# Designing a minibinder against a universal stress protein

The target is a universal stress protein from Acidithiobacillaceae.

Target sequence: MSYHKILVAVDFSGMAGTVLAHAGEEARLHQAELTLLHILDTQIMDLQLPEELLPSSLEMMQRLRSLAQERLDALQKSTVVPSHGVLLEKAGGIGRNICEYAAEGTHDLIVIGSQEQGAIGRLLLGSVASAVVHHAHCPVLVVKAPAAA

Starting binder sequence: MSEEEKLEYTEAKKKATKLYNILEKKLKEIKKQIEELEDDDDADIDEYYDKINFYNSTEGISKATKEILEELEKTGKVPEDWEEAMMMGYKGN

Co-folded model of the target and the binder:
């Protein structure tokens, strides 16, 4: 009936604002705490690229981390409800990690986008959204893209 | 073009071409792994989700790299921050 702790998992795609707007409205309506979660996926290290092609890979990861924090801060400032941001670094298992964070923090609603449309695989939603729906122990609100993807 | 600009162009094209070829080879490998998981009744669904996510992230870098190669050929100039632009094709979720 009523939500108290809402987790919104954001990426920095064009959908991030729409996903956050939906989560913010739910937080406003229920007077709930709102947490913005972004997981920076470190799986790029698994590509095993030669150092001469990416000689500054550690520097690039540091820059990506700083950019992710900046973007998360900007999204947080755009919300009209009280919120706080969380940035995690994980190597894969992104949807599972979202659900684990939500469970550990006793969140009672997860909000996530469905933007991840690839031709690969046989998923109706993106791989992250599919994993969240599969693993969540609370309701999940999946925000669909308004544009064809 | 100056000699410095020609060297910069050649090195950028060499690096981006090599990276693109490696990424395309990797994408073929990941695609086969996804297909094997789809044909395996005992496959771990989380491994399936992770492989698809990894494929999509790797494809993002490959597409960004290809766009840089097209920009190089179209303009004859090295785009600013081209190495960072390639990494921005990697989707963090």
């Amino acid at each position: 009936m009523s939500y108290h702790k809402i987790l919104v998992a954001v990426d920095f795609s064009g959908m991030a604002g729409t996903v956050l707007a939906h989560a913010g409205e739910e937080a406003r309506l229920h007077q709930a705490e709102l947490t913005l979660l972004h997981i920076l996926d470190t799986q790029i290290m698994d590509l095993q690229l030669p150092e001469e092609l990416l000689p500054s890979s550690l520097e690039m990861m540091q820059r990506l981390r700083s950019l992710a924090q900046e973007r998360l801060d900007a999204l947080q400032k755009s919300t009209v409800v009280p919120s706080h941001g969380v940035l995690l670094e994980k190597a894969g298992g992104i949807g599972r990690n979202i659900c684990e964070y939500a469970a550990e923090g006793t969140h009672d609603l997860i909000v996530i986008g469905s933007q991840e449309q690839g031709a690969i695989g046989r998923l109706l939603l993106g791989s992250v959204a599919s994993a969240v729906v599969h693993h969540a122990h609370c309701p999940v609100l999946v925000v669909k893209a308004p544009a064809a993807a | 073009m100056s000699e410095e600009e020609k060297l910069e162009y050649t090195e950028a094209k060499k690096k981006a071409t090599k990276l693109y070829n490696i990424l395309e080879k990797k994408l073929k490998e990941i695609k086969k792994q996804i297909e094997e998981l789809e044909d395996d009744d005992d496959a771990d669904i989380d491994e399936y989700y992770d492989k698809i996510n990894f494929y999509n992230s790797t494809e993002g870098i490959s597409k960004a790299t290809k766009e840089i190669l097209e920009e190089l050929e179209k303009t004859g100039k090295v785009p600013e921050d081209w190495e960072e632009a390639m990494m921005m094709g990697y989707k963090g979720n």

All structures and binding effects here are computed predictions that only experiments could confirm.

## Mutant 1

Which way does binding move with K18R+K31M+F54Y? It is predicted to stay about level, so the starting binder remains the best design so far.

The mutations, on the binder's first two helices, largely preserve existing contacts. R18 keeps the salt bridge to target E52, and M31 still rests on target I120. Y54 retains target Q43 and L47 but leaves D46.

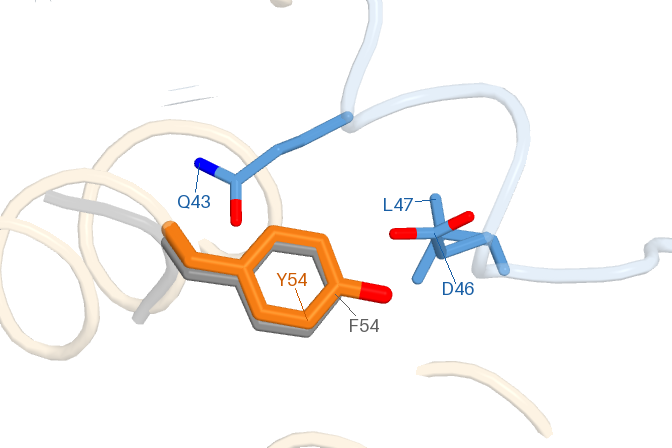
F54Y near target Q43, D46 and L47, with the old side chain gray, the new one orange and target residues blue. Throughout, dashed lines are the polar contacts of just the one model drawn; the discussion ignores those that don't recur across predictions.

## Mutant 2

Is L19R+E38L+I52K likely to reinforce the interaction? No, the prediction is that it undermines it, and the mutations are dropped.

In helix 1, R19 only grazes target L49 and L53, which leucine lay against, and L38 forfeits the salt bridge to target R122. In helix 2, K52 pairs with target E116 but leaves L123, as do binder Y48 and Y49. One new salt bridge apparently cannot repay these losses.

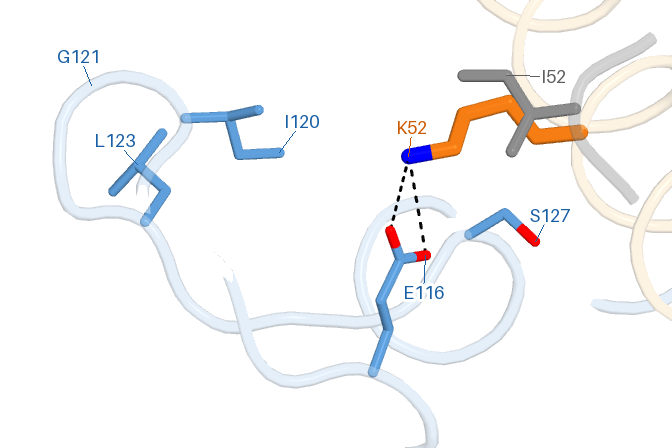
I52K with target E116, L123 and S127.

## Mutant 3

Does L19F+L23M+Y90L raise binding? It doesn't; predicted binding is flat, and the starting binder stays.

In helix 1, F19 keeps target L49 but loses L53, while M23 settles against target L47. In helix 3, L90 lacks the hydroxyl that bonded to the backbone of target D41 and makes no lasting contact. Either that bond is dispensable here or the other mutations compensate.

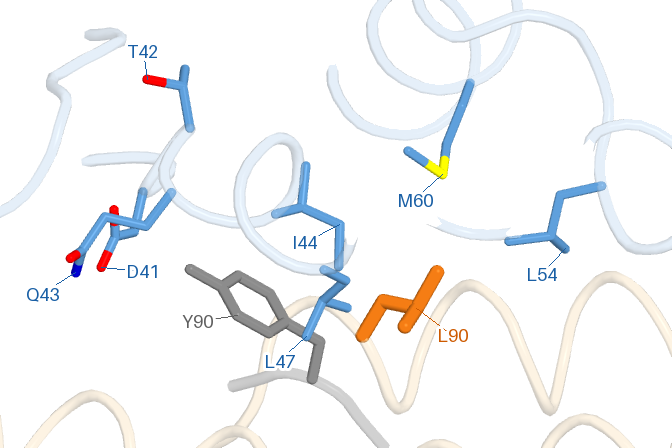
Y90L near target D41, Q43 and I44.

## Mutant 4

Does F54I make the binder less sticky? No, it is modelled as about equally sticky and is not kept.

This helix 2 position trades target D46 and L47 for I44, while still touching Q43. A branched hydrocarbon seems to serve this partly nonpolar patch as well as a ring does.

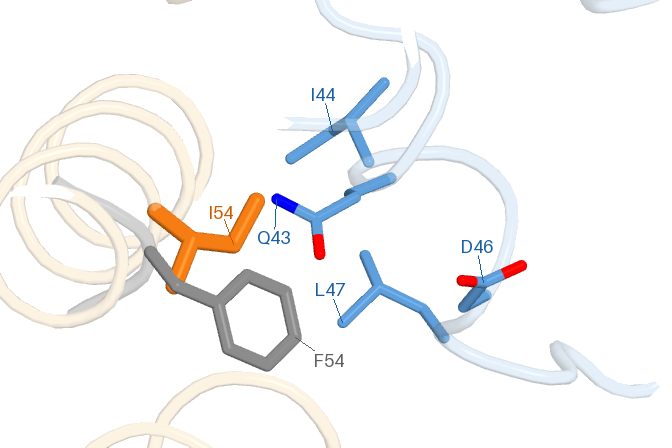
F54I with target Q43, I44, D46 and L47.

## Mutant 5

Is K91L an upgrade or a downgrade for binding? It is a large predicted upgrade and becomes the best design so far.

The lysine in helix 3 has no stable partner, whereas leucine nestles against L64, L67 and A68 on a target helix. Covering this greasy surface with an uncharged side chain probably explains the gain. Elsewhere, binder L23 reaches target L49, binder K26 hydrogen-bonds to the backbone of target L47, and binder E83 forms a salt bridge with target R63.

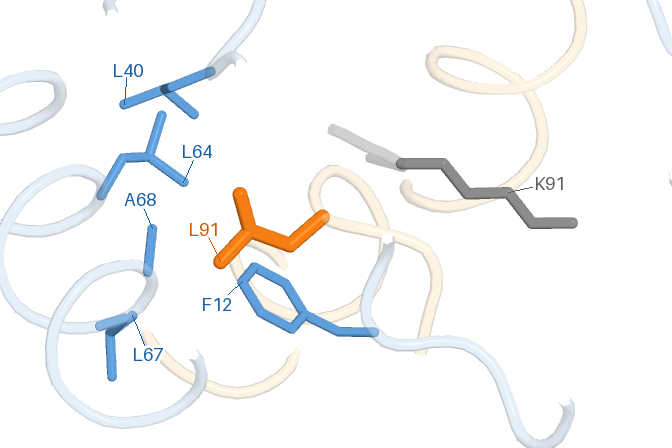
K91L with target L64, L67 and A68.

## Mutant 6

Does K18W+E83Q+M87Y make the association less stable? No, computed stability is about the same, so the design with K91L alone stands.

W18 replaces a salt bridge to target E52 with packing along P50, E52 and L53. Q83 gives up its bridge to target R63, but binder E84 takes over. Y87 moves from target R63, L64 and L67 toward L49 and P55, and bonds to the backbone of L53. These exchanges appear to balance.

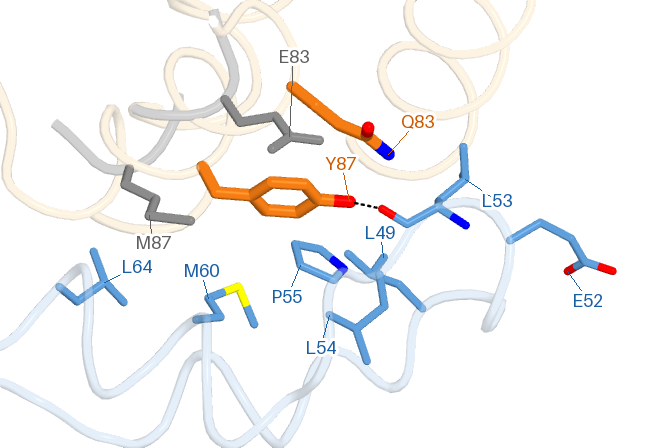
M87Y and E83Q with target L49, L53, P55 and M60.

## Mutant 7

In which direction does Y49D+I52R+Y90F shift binding? Downward: predicted binding deteriorates, and the mutations are discarded.

In helix 2, D49 hydrogen-bonds to target S130 but loses the ring's contacts with L123 and H134. R52 also leaves target L123, bonding instead to the backbone of L125. F90 cannot make tyrosine's hydrogen bonds to the backbones of target D41 and I44. As in mutant 2, charge near target L123 accompanies a decline, though no single mutation is isolated.

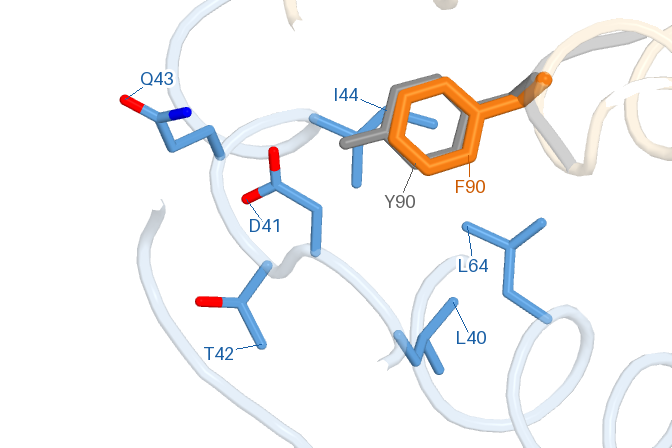
Y90F with target D41, I44 and L64.

## Mutant 8

Should I45L+Y48W+Y49V strengthen the interaction? No, it is expected to weaken it and is not carried forward.

L45 gains contact with target H134. However, W48 loses tyrosine's hydrogen bond to the backbone of target R122, and the small V49 reaches only target S127 and V128. Both leave target L123, and binder E38 loses its bridge to target R122. The two tyrosines may be what holds helix 2 against this target loop.

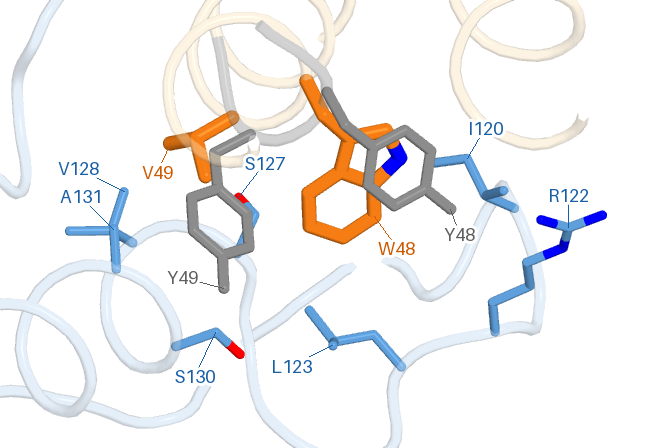
Y49V and Y48W with target R122, L123, S127 and V128.

## Mutant 9

Does I30M+I52V+E84F increase binding? It does in the model, and all three mutations join K91L in the best design so far.

M30, in helix 1, merely brushes target L47. The smaller V52 keeps target S127 but releases G121 and L123, so losing L123 at this position is not necessarily costly. Where E84 touched only target L67, phenylalanine spreads across R63, L64 and L67, beside binder L91. This wider nonpolar cover is a plausible source of the gain, but the mutations are not tested separately.

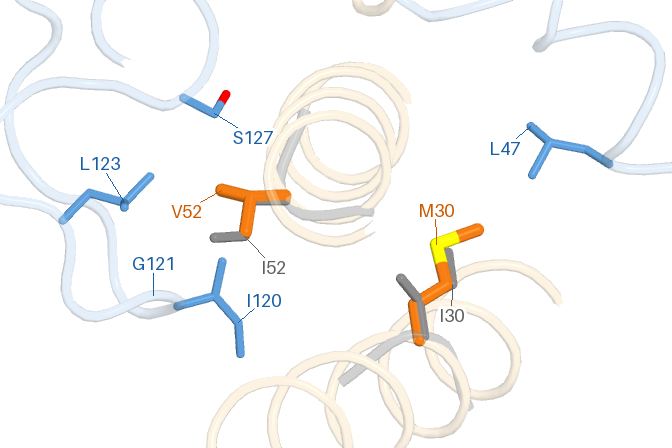
I52V and I30M with target L47, L123 and S127.

## Mutant 10

Does the binder lose stickiness with I22M+F84Y+Y90D? Yes, it is predicted to be far less sticky, so mutant 9 remains the best design so far.

M22 adds target L49 to its contact with P50. Y84 swings away from target L64 and L67 to hydrogen-bond with E59. D90 trades its hold on target D41 and I44 for a salt bridge to R71. Binder L91 also loses target L64 and L67, suggesting that the new polar contacts come at the expense of the hydrophobic patch.

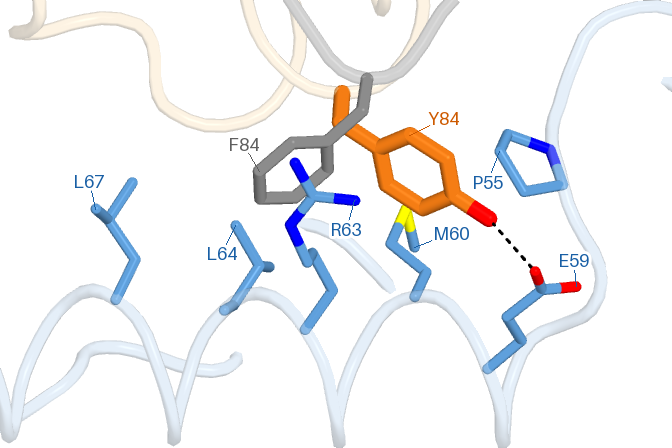
F84Y with target E59, R63, L64 and L67.

## Mutant 11

For binding, is K15A+I34H+F54Y a step up or down? It is a large predicted step down and is set aside.

A15 still touches target L53, and H34 keeps target I120 while adding G121. Y54 bonds to the backbone of target Q43 but leaves I44 and L47. Binder E38 loses its hydrogen bond to the backbone of target R122. F54Y is tolerated in mutant 1, so it cannot simply be blamed, and the contacts do not fully explain so steep a fall.

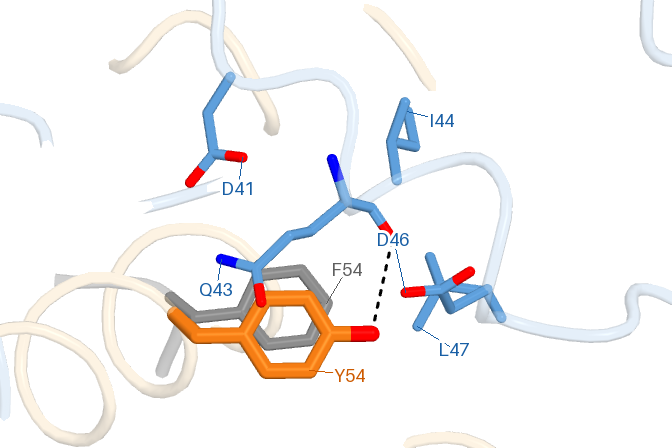
F54Y with target Q43, I44 and L47.

## Mutant 12

Does I68V destabilize the association? No, predicted stability hardly changes, and I68 stays.

Neither side chain at this helix 2 position makes steady contact with the target, so removing one carbon probably matters little. Binder K26 loses its packing against target L49 at no evident cost.

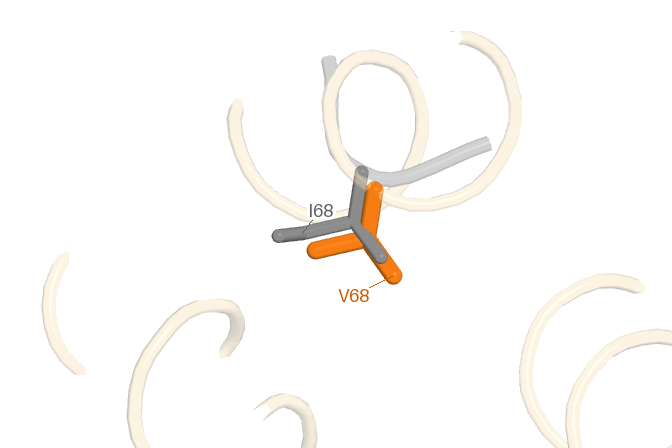
I68V, with no target residue close enough to be drawn.

## Mutant 13

What does M87I do to binding? The model shows no clear change in either direction, and M87 is retained.

Isoleucine keeps target L54 and M60 and exchanges I44 for L64. With the tyrosine of mutant 6 also tolerated, this helix 3 position seems to accept several largely nonpolar shapes.

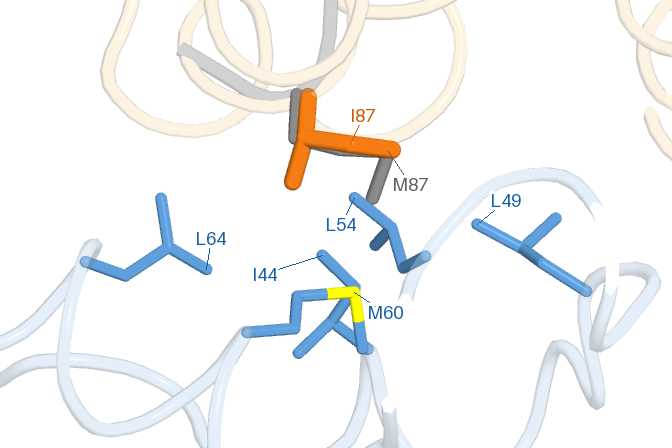
M87I with target I44, L54, M60 and L64.

## Mutant 14

Is I45Y likely to reinforce the interaction? No, the prediction leaves it much as it is, and the mutation is not adopted.

Tyrosine lies against target H134, which isoleucine only skims. One added contact at the edge of the interface is apparently too little to matter.

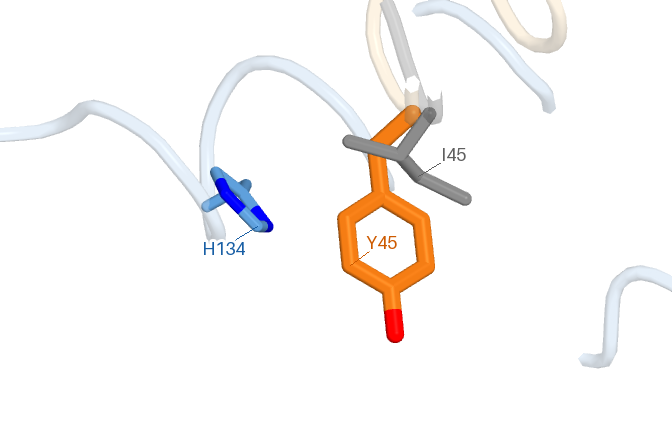
I45Y with target H134.

## Mutant 15

Does Y49D+I61S+L91P raise binding? It doesn't; it lowers predicted binding sharply, and mutant 9 stands.

D49 again bonds to target S130 while losing L123 and H134, and now A131 too. S61, in helix 2, scarcely reaches target I44, which isoleucine covered. P91 abandons target L64, L67 and A68, and proline may also distort helix 3. Nonpolar packing is lost at three sites together, which likely accounts for the size of the drop.

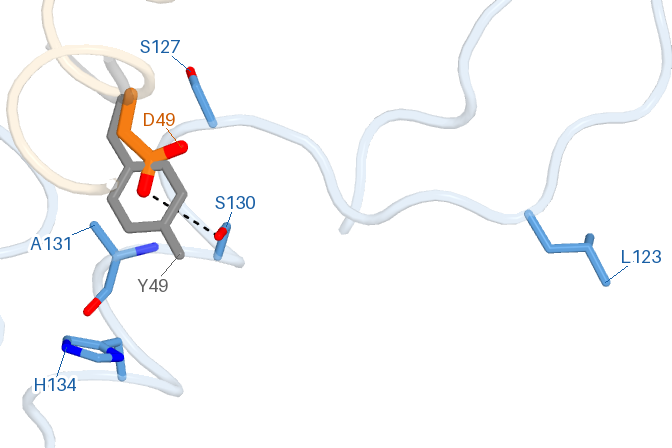
Y49D with target L123, S130, A131 and H134.

## Mutant 16

Does K14R leave the binder less sticky? No, it is predicted to be about as sticky as before and is not kept.

The helix 1 lysine has no consistent target partner, and arginine only grazes target E52. Preserving the charge at this peripheral position seems to change little.

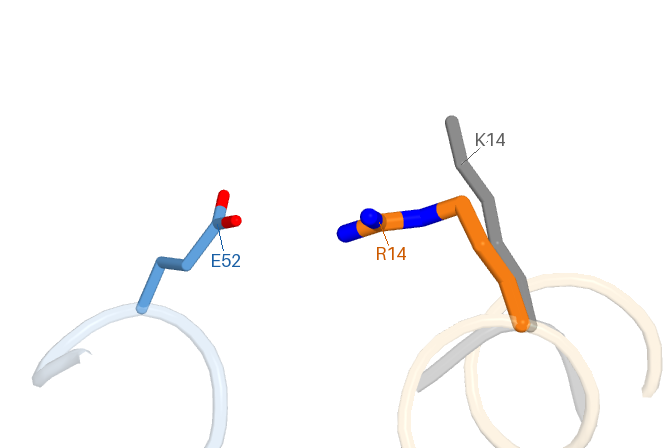
K14R with target E52.

## What the target wants from a binder

The best design overall is mutant 9, which carries I30M+I52V+E84F+K91L and is predicted, with a confidently modelled interface, to bind far better than the starting binder.

Final binder sequence: MSEEEKLEYTEAKKKATKLYNILEKKLKEMKKQIEELEDDDDADIDEYYDKVNFYNSTEGISKATKEILEELEKTGKVPEDWEFAMMMGYLGN

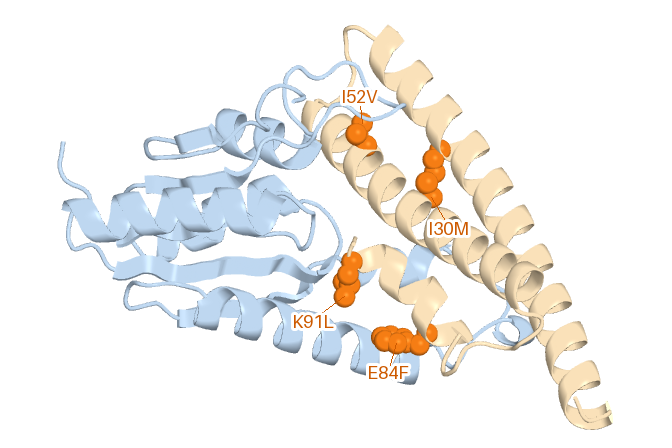
The whole final complex, with the target pale blue, the binder pale orange and side chains that differ from the start as orange spheres.

The predictions most clearly favor covering target L64, L67 and A68 with nonpolar side chains from helix 3. Leucine at binder position 91 is the only mutation that helps on its own. F84 extends that cover, while position 87 tolerates methionine, isoleucine or tyrosine near target M60. Binder Y90 bonds to the backbones of target D41 and I44, although an early mutant does without it.

In helix 2, the predictions favor keeping Y48 and Y49 against target L123, an uncharged residue such as valine at 52, and hydrophobic residues at 54 and 61 near target I44. Helix 1 supplies E38 to pair with target R122, I34 against target I120, and L19 and I22 against target L49 and P50.

They disfavor trading nonpolar packing for isolated polar contacts. Charged replacements at binder positions 19, 49, 52 and 90, tyrosine at 84 and proline at 91 appear only in mutants with weaker predicted binding, though always alongside other mutations. The peripheral changes tried at binder positions 14, 45 and 68 offer no predicted gain.